Mutating a minibinder against a bacterial DUF4177 domain-containing protein

The target is a bacterial DUF4177 domain-containing protein.

Target sequence: MDYQTKTVHLSQKFEDIQNNDRELTAVLNAFASKGYRLDKIVPDERFVSDRDAKKVFVMIFKRETEGPA

Starting binder: SSEERRDDRALERAARDLAAALQNLEDIYNRLKRLEDRAKDSPDGKRKLKKIAREFKRAIDQYFDALFNLLQAYQRKQRRAERERRRRRRRQ

Structure prediction before any mutation:
């Protein structure tokens, strides 16, 4: 089993919300092209700052190795 | 398969729910901006600003909930495909 994590910082500013969609799509497609699937999404409230205007998702990707050793 | 079609429909519904959350957020943002330009100088305008700001914050929260739900629908679709791969491998 092969795990990779990606921490994504998403804007809470209305003017930047379109960037959230593009960023998430790019992350999903990049990992899918390497054979990963999305295993878990953890929203992390401890990293959200009112001043920072960011929302954090920790994304955990998993890839099975093909066949036996 | 009916399970695969069900997962596809759930993902599409989640995408539509996200689009609706974005439209609502835009509507509230525009109302907030218009009020900021015109009504800060009265007690009534200040109360309306405070109310709309709370609506905007709730709309931001609802947007991220919709986004999380979309990612969950995507993850469930991928997990089902993996279970089908495992079943096929076991029969070999």
């Amino acid at each position: 089993m092969d795990y990779q994590t990606k921490t994504v910082h998403l804007s809470q500013k209305f003017e930047d919300i379109q960037n959230n969609d593009r960023e998430l799509t790019a992350v999903l497609n990049a990992f899918a092209s390497k054979g990963y699937r999305l295993d878990k999404i953890v929203p992390d409230e401890r990293f959200v700052s009112d001043r920072d205007a960011k929302k954090v998702f920790v994304m955990i990707f998993k890839r099975e190795t093909e066949g036996p050793a | 398969s009916s399970e695969e079609r069900r997962d596809d429909r759930a993902l599409e519904r989640a995408a539509r729910d996200l689009a609706a959350a974005l439209q609502n957020l835009e509507d509230i943002y525009n109302r907030l901006k218009r009020l900021e330009d015109r009504a800060k100088d009265s007690p009534d305008g200040k109360r309306k600003l405070k109310k709309i700001a709370r609506e905007f914050k709730r709309a931001i929260d609802q947007y991220f909930d919709a986004l999380f739900n979309l990612l969950q629908a995507y993850q469930r679709k991928q997990r089902r495909a993996e279970r089908e791969r495992r079943r096929r491998r076991r029969r070999q």

Nothing here has been measured, and every structure and every effect on binding is a computed prediction.

The first design carries L22Y, and its predicted effect on binding is essentially nil. In the binder's first helix, L22 only grazes the target's I17, whereas tyrosine lies against both F14 and I17. Meanwhile binder Y63 loses its hydrogen bond to target N20, which may offset the added packing. The starting binder remains the template, the best design so far and the base for further mutations.

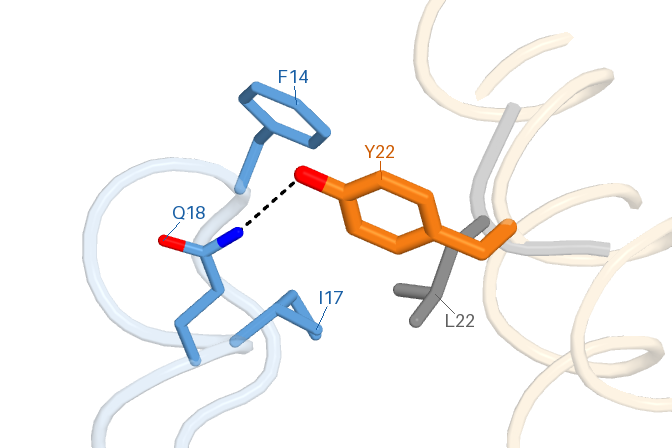
L22Y, with the old side chain in gray, the new one in orange, and target F14, I17 and Q18 in blue. Throughout, dashed lines are the polar contacts of just the one model drawn; the text counts only contacts that most of the models share.

For Y29V, predicted binding is far lower. Y29, also in the first helix, rests against target F14 and E15 and hydrogen bonds to E15. Valine has neither the reach nor the hydroxyl to do the same, which may be why the variant cannot be placed reliably on the target. Y29 stays.

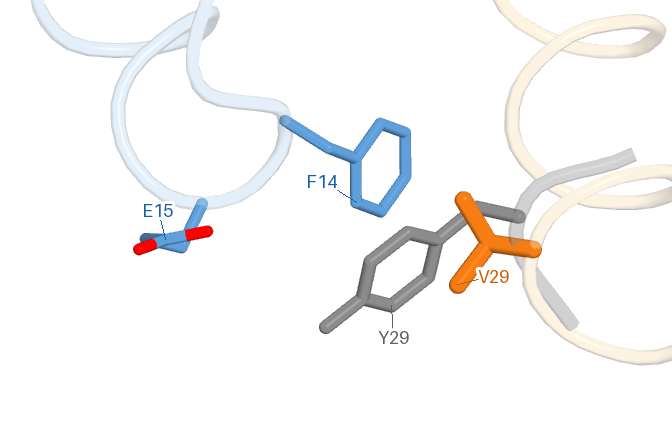
Y29V beside target F14 and E15.

Combining E26I, Y29H, I60T and Q75N is expected to make a much looser binder than the template. Binder E26 and Y29 normally meet target F14, and in the second helix I60 touches target Q12 while Q75 hydrogen bonds to the backbone of target D39. Asparagine may be too short for that bond, but no convincing complex emerges and no single mutation can be blamed.

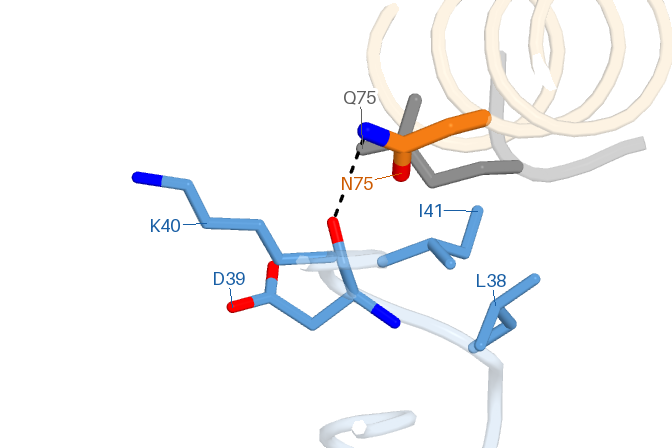
Q75N with target L38, D39, K40 and I41.

Should I60A, Y63F, Q75E and Q78I be adopted, the target is predicted to be held far more weakly. In the template, Y63 hydrogen bonds to target N20, and Q75 and Q78 to the backbone of target D39 and L38 respectively. None of their replacements is normally a side-chain donor, and alanine trims the residue touching target Q12. These are plausible costs only, since the variant's binding mode is uncertain.

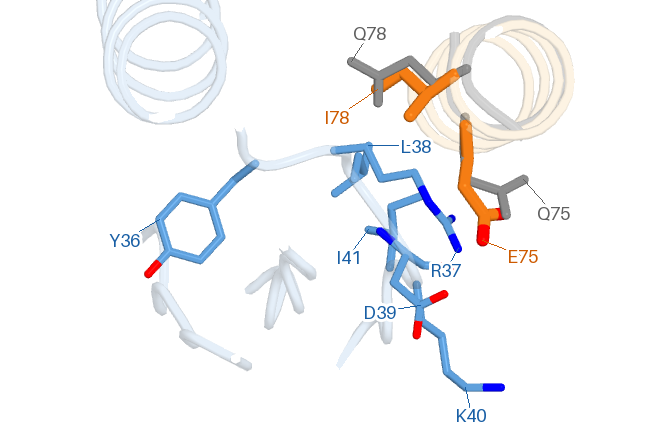
Q75E and Q78I, laid onto the earlier design's pose, with target Y36, R37, L38, D39, K40 and I41.

The computed effect of F64A on binding is strongly unfavorable. From the middle of the second helix, the F64 ring contacts target L10, Q12 and K55. With alanine there is no dependable docking, presumably because a methyl group leaves that space unfilled. The template is unchanged.

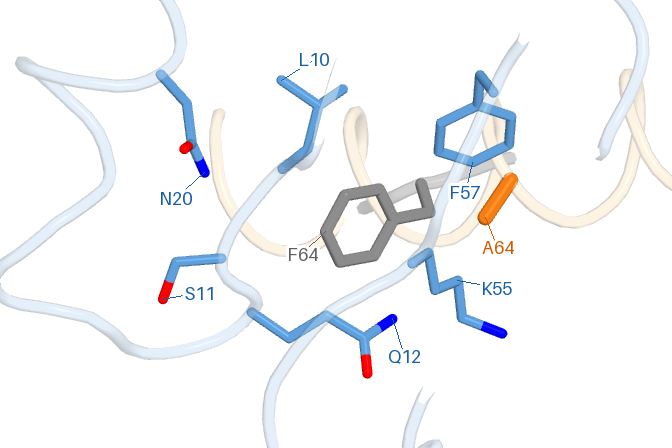
F64A among target L10, S11, Q12, N20, K55 and F57.

For E82Y, predicted binding is higher. Late in the second helix, E82 lies against target R37 but brings its negative charge close to target E64. Tyrosine keeps the R37 contact, rests against E64 and hydrogen bonds to it, so a repulsion seems to give way to an attraction. Elsewhere, binder L25 picks up target I17, while binder R86 loses its salt bridge to target E64. This design becomes the template.

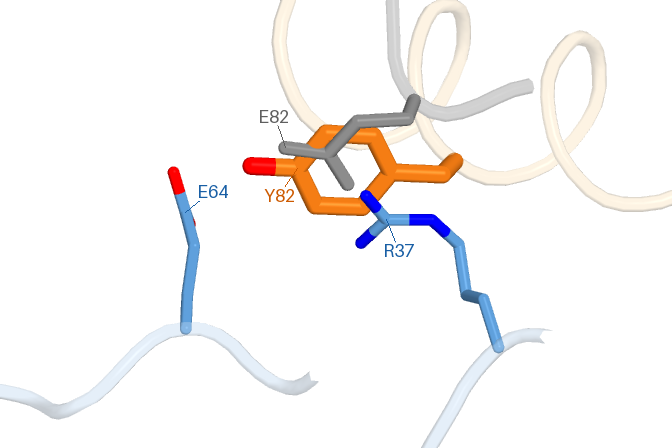
E82Y with target R37 and E64.

Q78Y is expected to make a much looser binder than this new template. Tyrosine still leans on target R37, but the glutamine's hydrogen bond to the backbone of target L38 is gone. Binder Y74 also comes away from L38, and binder Y63 loses its bond to target N20. This stretch of target strand appears to suit a slim amide better than a ring, and Q78 is kept.

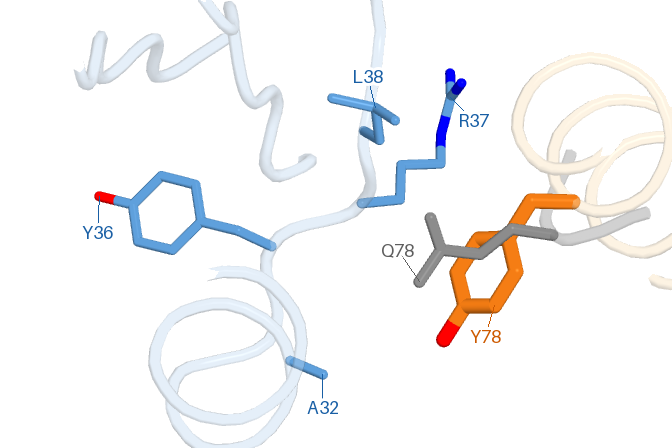
Q78Y near target A32, Y36, R37 and L38.

With L22Y, I52L, F64L and L70V adopted together, the target is predicted to be held more tightly. Y22 now covers target F14, I17 and Q18, while L64 retains only target L10 of the phenylalanine's partners. Positions 52 and 70 have no lasting target contact before or after. Around them, binder I60 reaches target I17, binder D61 forms a salt bridge with target K55, and binder Y63 moves its hydrogen bond from target N20 to D21. L22Y alone is neutral on the starting binder, so the gain may reflect a collective adjustment, and no one mutation earns the credit. All four join E82Y in the template.

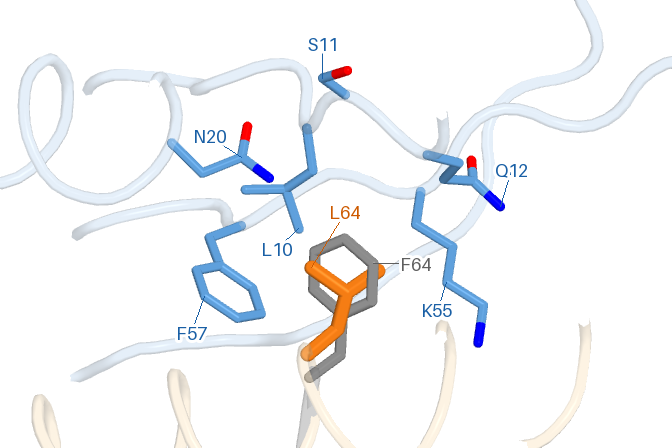
F64L among target L10, S11, Q12, N20, K55 and F57.

The predicted effect of S42D on binding is negligible. This binder loop position makes no regular contact with the target as either serine or aspartate. Binder Q72 loses its contact with target I41, at no evident cost, and the template keeps S42.

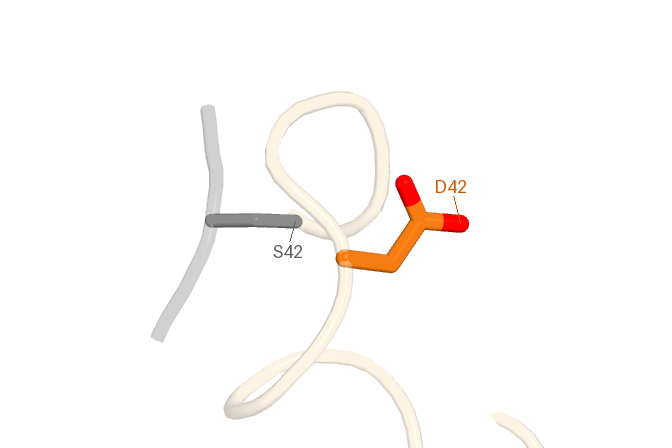
S42D, with the old binder laid onto the new pose and no target residue near enough to draw.

For L25A, D41G, Q75A and Y82E together, computed binding is far lower. A25 no longer reaches target F14 and I17, and A75 touches target L38 but cannot bond to the D39 backbone. E82 forms a salt bridge with target R37 but again sits near the like charge of E64. Binder position 41, in the loop, stays off the interface. The salt bridge to target K55 passes from binder D61 to D65, Y29 loses its bond to target E15, and L67 leaves target F57. Several of these losses probably contribute, and the set is dropped.

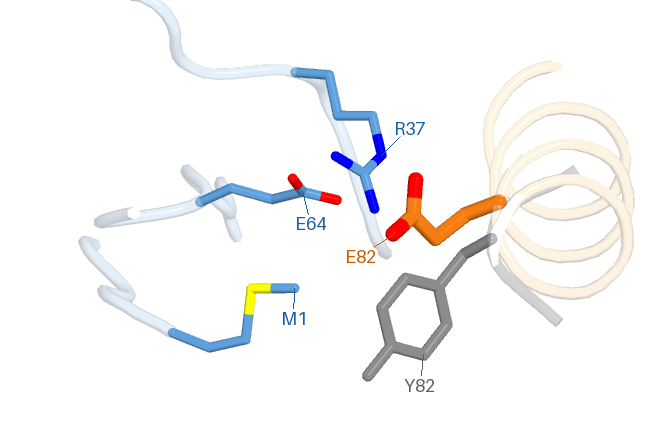
Y82E with target M1, R37 and E64, the old binder laid onto the new pose.

R83K is expected to leave the binder neither tighter nor looser than the template. It swaps one positive side chain for another at a second-helix position that does not steadily engage the target, and it is not carried forward.

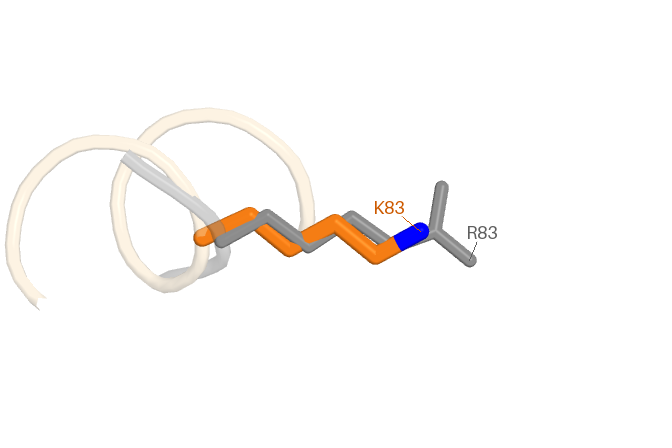
R83K, with no target residue close enough to draw.

Should E26Q, Y74G, Q75A and Q78V be adopted, the predicted hold on the target is far weaker. Glycine removes the ring that covers target L28 and L38 and may loosen the helix. Alanine and valine give up the hydrogen bonds to the target backbone, and Q26 removes a charge beside target F14. The variant finds no well-defined placement, and these effects cannot be separated.

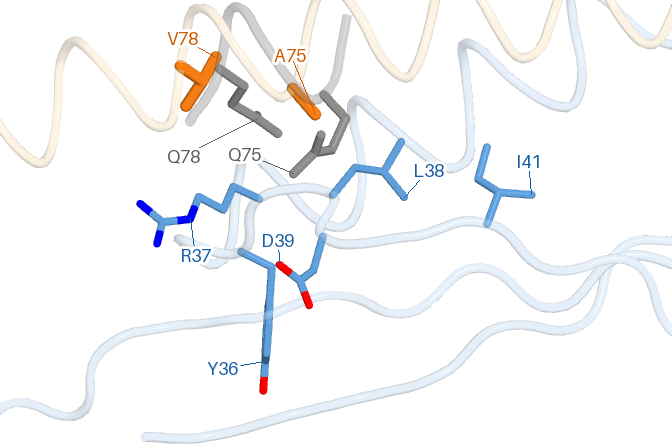
Q75A and Q78V with target Y36, R37, L38, D39 and I41.

On its own, Q75L has a strongly unfavorable predicted effect on binding. Leucine still touches target D39 but loses the backbone hydrogen bond and the contact with target L38. Binder Y63 also lets go of target D21, as binder Q72 does of target I41. Since leucine is close to glutamine in size, the amide is probably what matters, and Q75 stays.

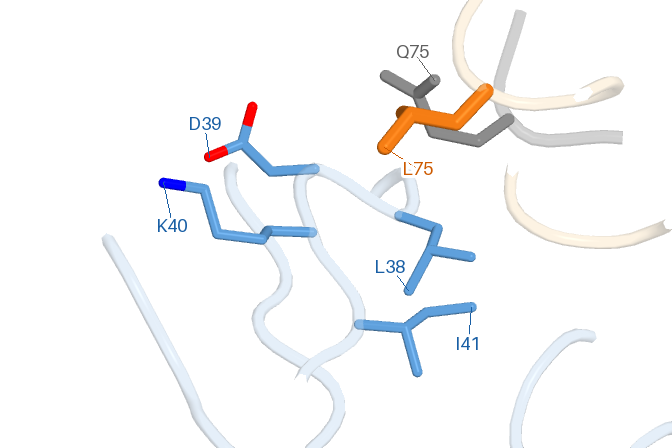
Q75L beside target L38, D39, K40 and I41.

For E26D, modelled binding is far lower. E26 lies against the ring of target F14, and aspartate keeps the charge while dropping a methylene. The longer aliphatic stem may be what suits the ring, and aspartate is also a poorer helix former. With no trustworthy complex to inspect, the contacts do not fully explain so large a loss.

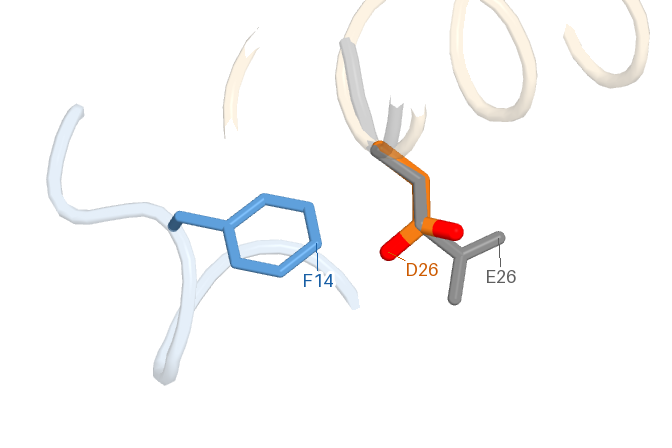
E26D next to target F14.

R89N is predicted to make a binder about as tight as the template. Near the end of the second helix, R89 pairs with target E64 in the starting design, but in the present template it has no persistent contact, and neither does asparagine. Binder Q72 again slips off target I41, and the template is retained.

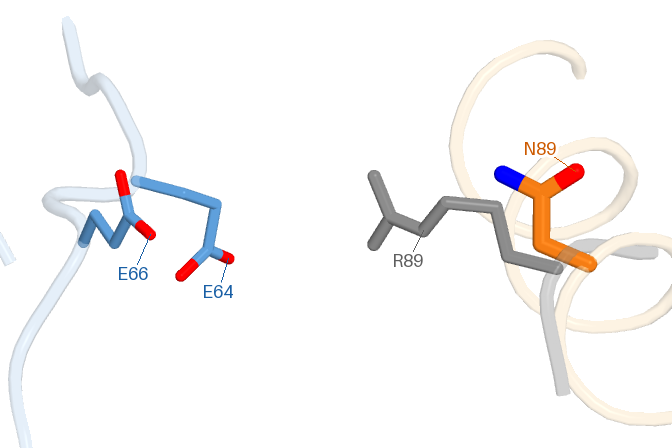
R89N with target E64 and E66.

If Y22F, E26F, I60Q and L67I go in together, the target is expected to be held far more weakly. The first two alter side chains lying on target F14, and I60Q puts a polar group where isoleucine meets target Q12 and I17. L67I changes the branching of a residue fitted against target L24 and F57. Any of these could spoil the fit, but the complex is too uncertain to say which.

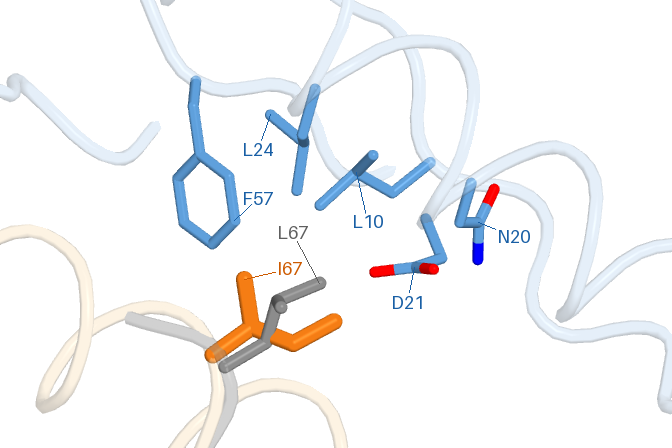
L67I among target L10, N20, D21, L24 and F57.

The joint effect of L25W, I60E, L64H and L71V on binding is computed to be strongly unfavorable. All four replace aliphatic contacts. Tryptophan may crowd target F14 and I17, glutamate and histidine bring polarity toward target I17 and L10, and valine shortens the reach to target L24, I41 and F57. No reliable arrangement is found to test these ideas, and the template stands.

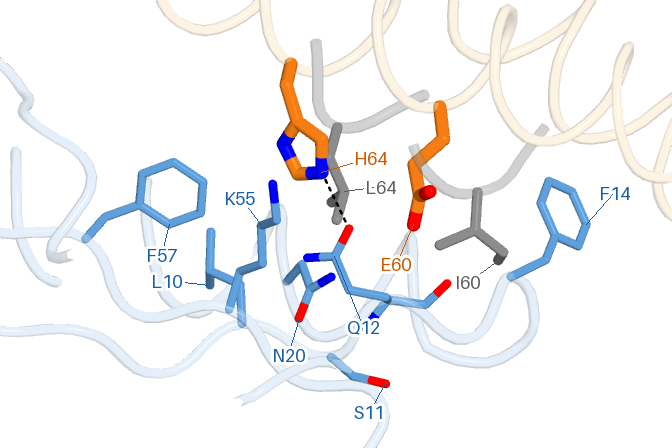
L64H and I60E with target L10, S11, Q12, F14, N20, K55 and F57.

For L64I, predicted binding holds steady. Leucine contacts target L10, and isoleucine adds Q12, K55 and F57, while binder Q72 loses target I41. The wider contact brings no clear gain, which suggests that either side chain fills the site adequately. L64 is kept.

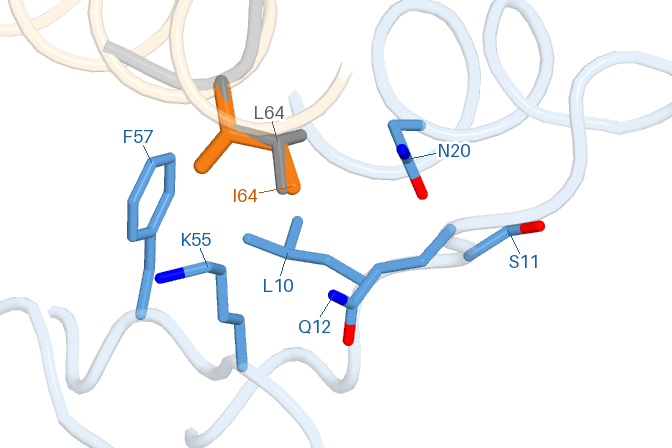
L64I among target L10, S11, Q12, N20, K55 and F57.

The best design overall therefore carries L22Y, I52L, F64L, L70V and E82Y. It is predicted to bind far better than the starting binder, and its interface is modelled with confidence.

Final binder: SSEERRDDRALERAARDLAAAYQNLEDIYNRLKRLEDRAKDSPDGKRKLKKLAREFKRAIDQYLDALFNVLQAYQRKQRRAYRERRRRRRRQ

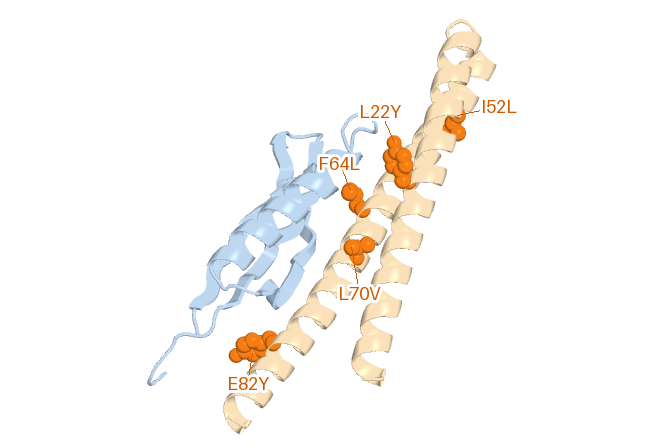
The whole final complex, with the target in pale blue, the binder in pale orange, and side chains that differ from the start as orange spheres.

On the binder's first helix, the predictions favor side chains long enough to enclose the target's loop residue F14. Y22, L25, E26 and Y29 do this, helped by F56 from the second helix, and Y29 also hydrogen bonds to target E15. Position 22 accepts leucine or tyrosine, but valine at 29 and aspartate at 26 are each very costly.

Along the second helix, they favor substantial hydrophobic side chains. I60, Y63, L64, L67, F68, L71 and Y74 cover a target surface that includes L10, I17, L24, L28, L38, I41, P43 and F57. Position 64 works with phenylalanine, leucine or isoleucine in the backgrounds tried, but not with alanine. The case for the others rests on contacts or combined mutations. Beside this patch, binder D61 pairs with target K55, and binder Y63 bonds to target D21.

Farther along, the predictions favor glutamines at binder positions 75 and 78, bonding to the backbone of target D39 and L38, and a tyrosine at 82 that lies on target R37 and bonds to E64. They argue against leucine at 75, tyrosine at 78 and a negative charge at 82. The single mutations tried off the interface, at binder positions 42, 83 and 89, leave predicted binding about where it is.